# Designing a nanobody against arsenate reductase

The target is arsenate reductase from Gammaproteobacteria: MSLVTLYHNPNCSKSRQTKALLEKKDVTFTTIEYLKTPLSAEEIMDLASLLGVNVRDMTRSGETAYKEQELAKAGNNQLANAIAVSPILLQRPIVVKGNNARICRPPEKVLELLD

The starting nanobody, numbered sequentially along its chain: QVQLVESGGALVQPGGSLRLSCAASGFTSSIIIMRWYRQAPGKEREWVAAINSRTGFITYEDSVKGRFTISRDDARNTVYLQMNSLKPEDTAVYYCAARVPDPELGPTRYALYSHWGQGTQVTVSS

This is the structural model for those sequences.
Amino acid sequence: MSLVTLYHNPNCSKSRQTKALLEKKDVTFTTIEYLKTPLSAEEIMDLASLLGVNVRDMTRSGETAYKEQELAKAGNNQLANAIAVSPILLQRPIVVKGNNARICRPPEKVLELLD
Amino acid sequence: QVQLVESGGALVQPGGSLRLSCAASGFTSSIIIMRWYRQAPGKEREWVAAINSRTGFITYEDSVKGRFTISRDDARNTVYLQMNSLKPEDTAVYYCAARVPDPELGPTRYALYSHWGQGTQVTVSS
């Protein structure tokens, strides 16, 4: 049985709403507060693979860390390293089930994993 | 028994080409996500290319984009890395890895890539 993992920021409304949807559906899941327990660069690359996107598509370009590290031309490896160092750069929420994942913006995208 | 076997590594001159293969066996279900990594002497292992068969998405590390091509033969459960215009900087041991769900490993994500090959050496030198 594939475990469900929620990468969560409690200060983000979409992250809270996604968590609430998982709870409403009585899904067993693990919550990772990625700002407190940062992902490694390898874990970031794993999420990109599961999502089927480039790391840039899961990077928050509006953050100060993005500009300070001059990430506009960065490739996947450099972006993954940047997110590992500055976890605020990670787009959220992300939900993983087995070999599948969604950026749950809007939160209802989580339901596509539960089908 | 799940096994991954890389092959095709060799010594080549700059500007040359190689095709690496990663044959997977012992899987009871289709492998959805396959990745190529490389590790140069004295460096950390780095991601090179990935293929997500469910979405059709293929991604490359920027330094190899346009020179390397990942492809998959579903019938043989084999992933290829075609490497063109090789440079000395491409010298490394190349590994393939498959993401296979393992219910005994729990939520740790690095353990979901518990199936790695032994590696194949690529050396680009005059």

Every structure and every effect on binding described here is computed, not measured.

## The CDR loops around target D46, G52 and N99

What happens with R54S/P107N, when binder R54 only grazes target N99 and N100, and P107 grazes target L3, T5 and T30? Predicted affinity is about the same, and the starting design stays. Neither new residue keeps a steady contact, which suggests that those light touches contribute little.

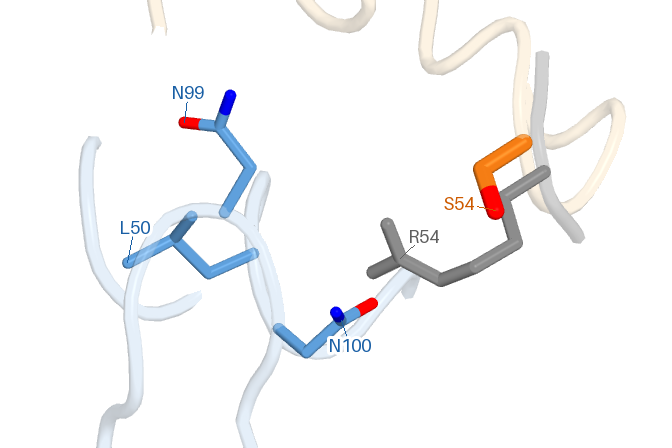
R54S near target L50, N99 and N100, with the old side chain gray, the new one orange and target residues blue. Dashes in these pictures mark polar contacts in a single prediction; the text counts only contacts that most of the models share.

Binder F57 rests against target G52, V53 and N54, while P101 and Y113 have no steady partner, so how does F57T/P101H/Y113N fare? It is a poorer predicted binder and is dropped. The model cannot place it reliably, so loss of the aromatic packing is only a plausible explanation.

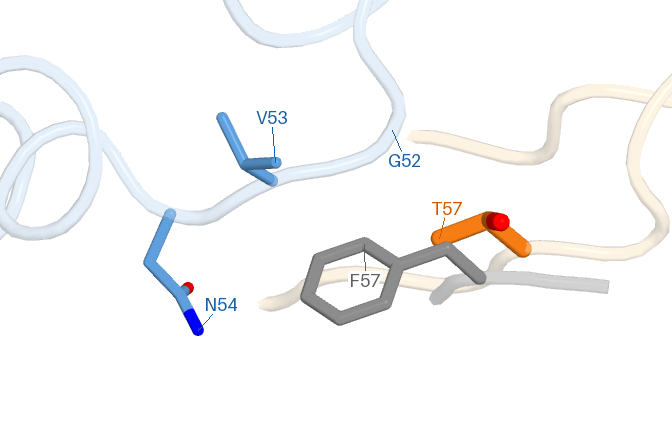
F57T beside target G52, V53 and N54.

What about R35H/R54N, which replaces both a salt bridge to target D46 and the arginine grazing target N99 and N100? Predicted affinity increases greatly, making this the best design so far. H35 packs against target D46 and hydrogen-bonds to it, N54 brushes target N99, and binder Y110 now meets target G98. The smaller residues may let the loops settle better, but neither mutation can be credited alone.

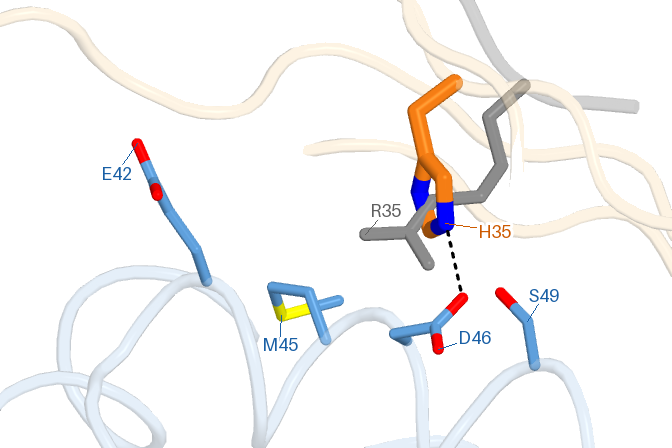
R35H among target E42, M45, D46 and S49.

In this design, binder I32 lies against target N99 and Y110 against target G98. Does I32V/Y110L make a difference? Predicted affinity hardly moves, and neither mutation is kept. V32 holds the same contact and L110 reaches target L50 and V96, so one packing arrangement may substitute for another.

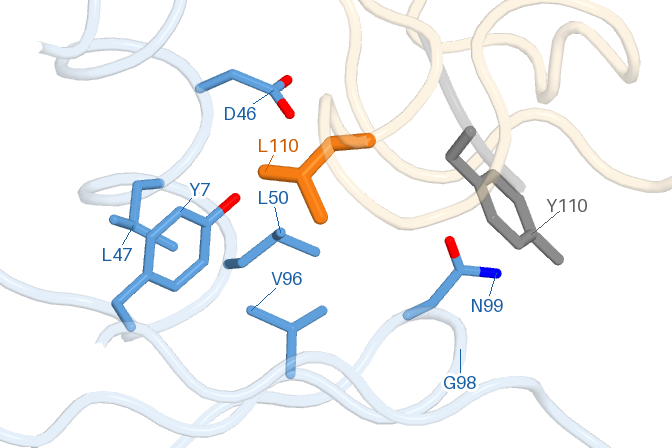
Y110L with target Y7, D46, L47, L50, V96, G98 and N99.

## The surface around target S49 and L50

Binder N52 hydrogen-bonds to the backbone of target S49, F57 covers target G52 and V53, and R109 leans on target L3. What follows from N52Y/F57Y/R109G? Predicted affinity decreases sharply, and the variant is discarded. Y52 lies on target S49 and L50 and bonds to the backbone of target N99. Y57 keeps the old packing, while G109 only skims the target. Binder H35 and R99 lose packing elsewhere, perhaps because the bulky Y52 disturbs the fit.

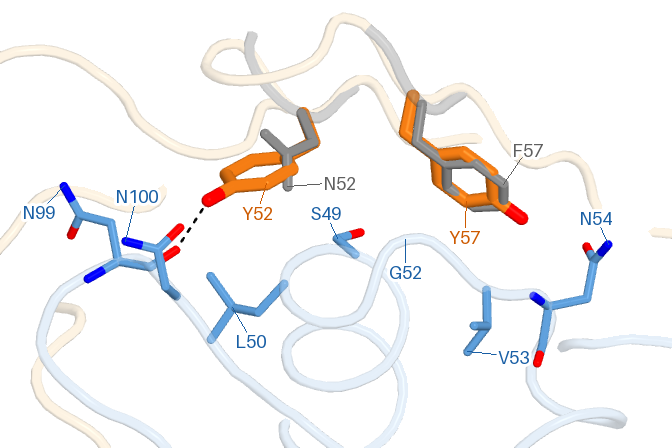
F57Y and N52Y with target S49, L50, G52, V53, N54, N99 and N100.

How does I33L/A50L/N52W do, given that binder I33 sits on target S49 and L50, A50 brushes target S49, and N52 bonds to that serine's backbone? By the model, it is far less likely to bind, and it is set aside. No dependable arrangement of the complex emerges. Crowding is a reasonable guess, since both variants with a large ring at binder position 52 do badly.

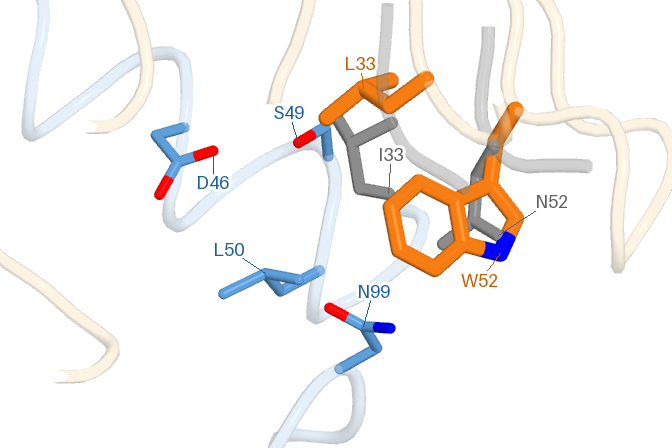
I33L and N52W near target D46, S49, L50 and N99.

Binder R99 forms a salt bridge with target D46, packs against target D46 and L50, and hydrogen-bonds to target G98 and N99. What does I33S/R99L/R109H do, also replacing I33 on target S49 and L50 and R109 on target L3? It is predicted to destabilize the complex severely and is not kept. S33 bonds to target S49, L99 merely packs against target D46, and H109 meets target I32 and L39. The nanobody shifts and its H35 lets go of target D46, so that carboxylate probably lacks polar partners.

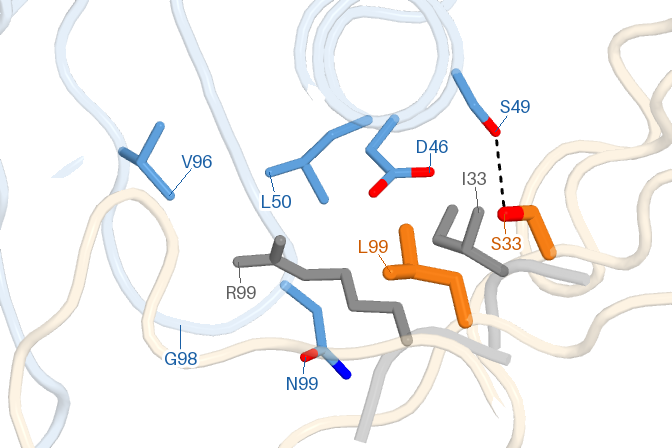
R99L and I33S with target D46, S49, L50, V96, G98 and N99.

And I33L/Y110S, changing the residues that sit on target S49 and L50 and on target G98, respectively? Predicted affinity is lower, so the best design so far stands. L33 keeps the isoleucine's partners, but S110 has no steady contact. Binder H35 loses packing on target D46, R45 its salt bridge to target E42, and R99 its bond to target N99. Serine may be too small to brace CDR3, though leucine's different branching could also matter.

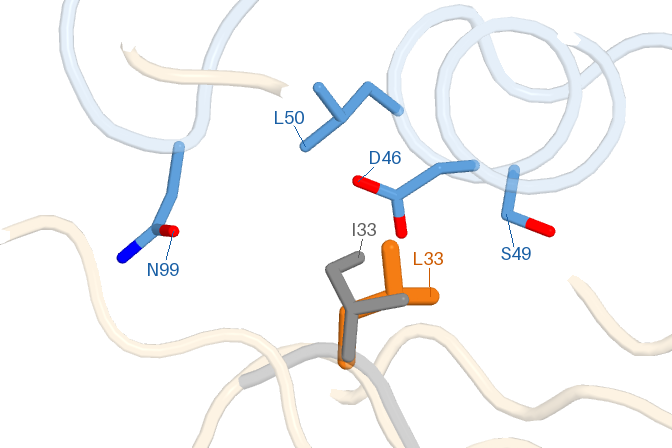
I33L beside target D46, S49, L50 and N99.

Binder F57 covers target G52 and V53, and L112 lightly touches target E42 and D46. Where does F57M/L112N lead? Predicted affinity decreases, and the variant is dropped. M57 reaches only target G52, N112 holds nothing steadily, and binder H35 and Y110 lose packing. A flat ring probably covers the surface around a glycine better than a flexible chain does.

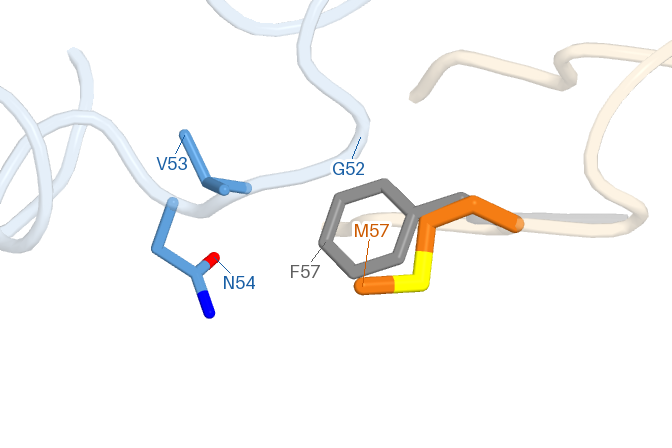
F57M beside target G52, V53 and N54.

## The acidic helix and the interface rim

What comes of H35R/T108V/Y113K, when H35 bonds to target D46, T108 packs and pairs its backbone with target L3, and Y113 has no steady contact? Predicted affinity is higher, and this becomes the best design so far. R35 forms salt bridges with target E42 and D46 and lies against target M45. The V108 backbone bonds to target T30, K113 stays free, and binder Y37 gains a hydrogen bond to target E42, although binder R45 loses its bridge there. Arginine's reach across both acids may help. Since histidine belongs to an earlier gain, the preference here may depend on the accompanying mutations.

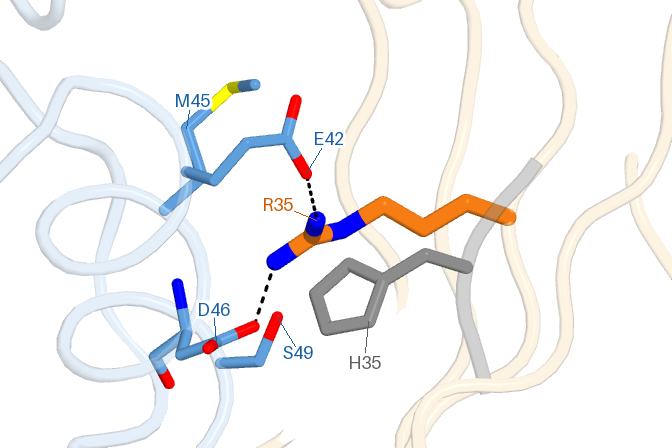
H35R among target E42, M45, D46 and S49.

With binder F57 on target G52 and V53, R99 paired with target D46, and V108 bonded to target T30, what should we expect of F57H/R99Y/V108Y? It is a much poorer predicted binder and goes no further. H57 retains only target G52, and both tyrosines make just glancing contact. Binder Y37, N52 and Y60 lose hydrogen bonds too. Removing a positive charge from the acidic helix is a likely contributor.

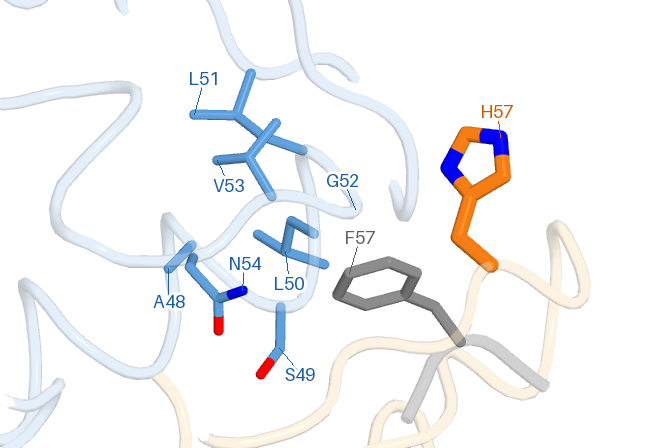
F57H with target A48, S49, L50, L51, G52, V53 and N54.

Binder S53 has no steady partner and P107 only brushes target L3, so what is the effect of S53R/P107R? The pair is predicted to stabilize the complex and joins the best design so far. The contacts do not explain why: R53 remains free and R107 still just brushes target L3. Longer-range attraction to the target's acidic residues is one possibility.

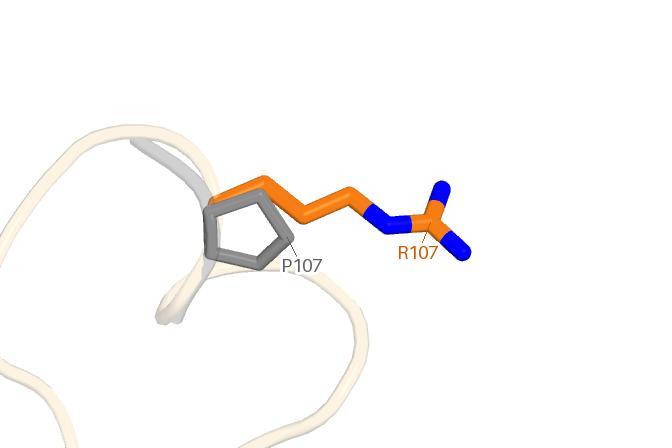
P107R, with no target residue close enough to be drawn.

How does the complex respond to I32N/R35V/R99N, which replaces the isoleucine on target N99 and the arginines paired with target E42 and D46? Predicted affinity is far lower, and the mutations are discarded. N32 packs and bonds with target N99, V35 loses steady contact, and the binder's new N99 hydrogen-bonds to target D46. The nanobody shifts, and its Y37 and V108 lose their bonds. A neutral hydrogen bond seems a poor substitute for the salt bridges.

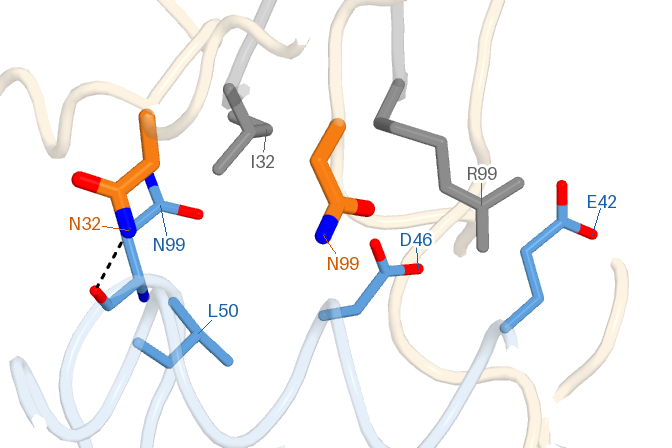
Binder I32N and R99N with target E42, D46, L50 and N99.

## The target's N99 loop and neighbouring strands

Binder I32 rests on target N99, and N54 grazes target N100. What does I32F/N54S bring? Predicted affinity decreases steeply, so the variant is left behind. Both new residues pack against target N99 and hydrogen-bond to it, while binder Y110 loses its own hold on that residue. They may displace the tyrosine, a reminder that new contacts can cost existing ones.

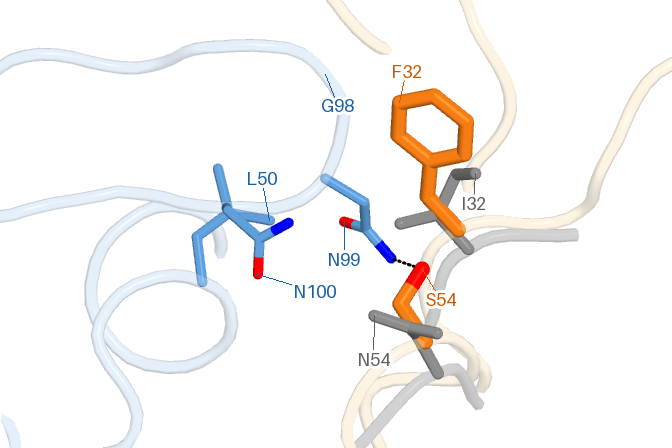
I32F and N54S near target L50, G98, N99 and N100.

Binder Y110 lies on target L50, V96 and N99 and bonds to target T5 and N99, while N54 grazes target N100 and V108 bonds to target T30. What of N54R/V108T/Y110F? Predicted affinity is essentially unchanged, and the best design so far stays. R54 bonds to target N100, and T108 and F110 keep the backbone bonds. F110 gives up target N99 but packs against target D46, L47, L50 and V96, which may offset the missing hydroxyl.

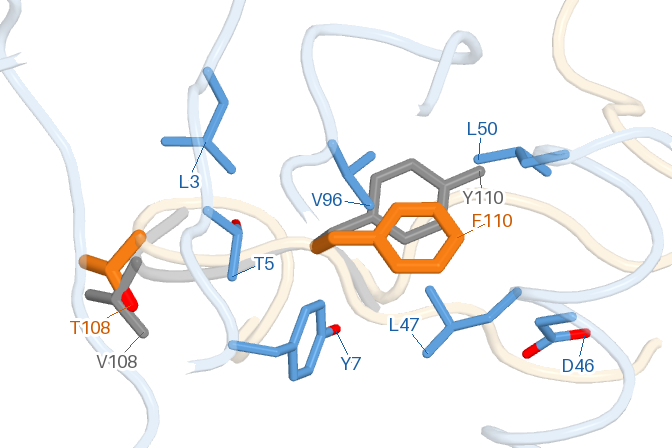
Y110F and V108T with target L3, T5, Y7, D46, L47, L50 and V96.

## The whole interface

The best design overall carries S53R/R54N/P107R/T108V/Y113K, with position 35 back at arginine. Its predicted affinity is far higher than the starting design's, and its interface is modelled with confidence.

Its sequence is: QVQLVESGGALVQPGGSLRLSCAASGFTSSIIIMRWYRQAPGKEREWVAAINRNTGFITYEDSVKGRFTISRDDARNTVYLQMNSLKPEDTAVYYCAARVPDPELGRVRYALKSHWGQGTQVTVSS

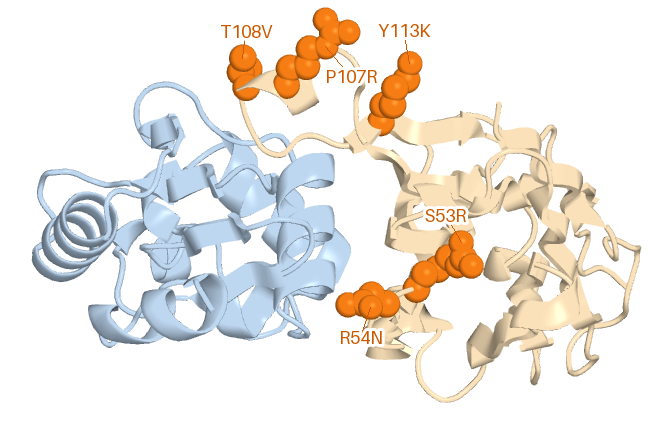
The final complex, with the target pale blue, the binder pale orange and side chains that differ from the start as orange spheres.

So what does this target want? The predictions favor positive charge facing target E42 and D46, supplied by binder R35 and R99 and supported by a hydrogen bond from Y37. Histidine can also serve at position 35. They favor compact I33 and N52 beside target S49, F57 over target G52 and V53, a modest aliphatic residue at binder position 32, and a sizeable hydrophobic one at 110. Framework residues W47, Y60, E61 and D62 hold target G75 to N77, though no variant tests them.

The changes to avoid are removing the charge of binder R99, placing large rings at binder positions 32 or 52, trading F57 for a smaller or more flexible residue, and shrinking Y110 to serine. Each preference is inferred from mutations made in combination.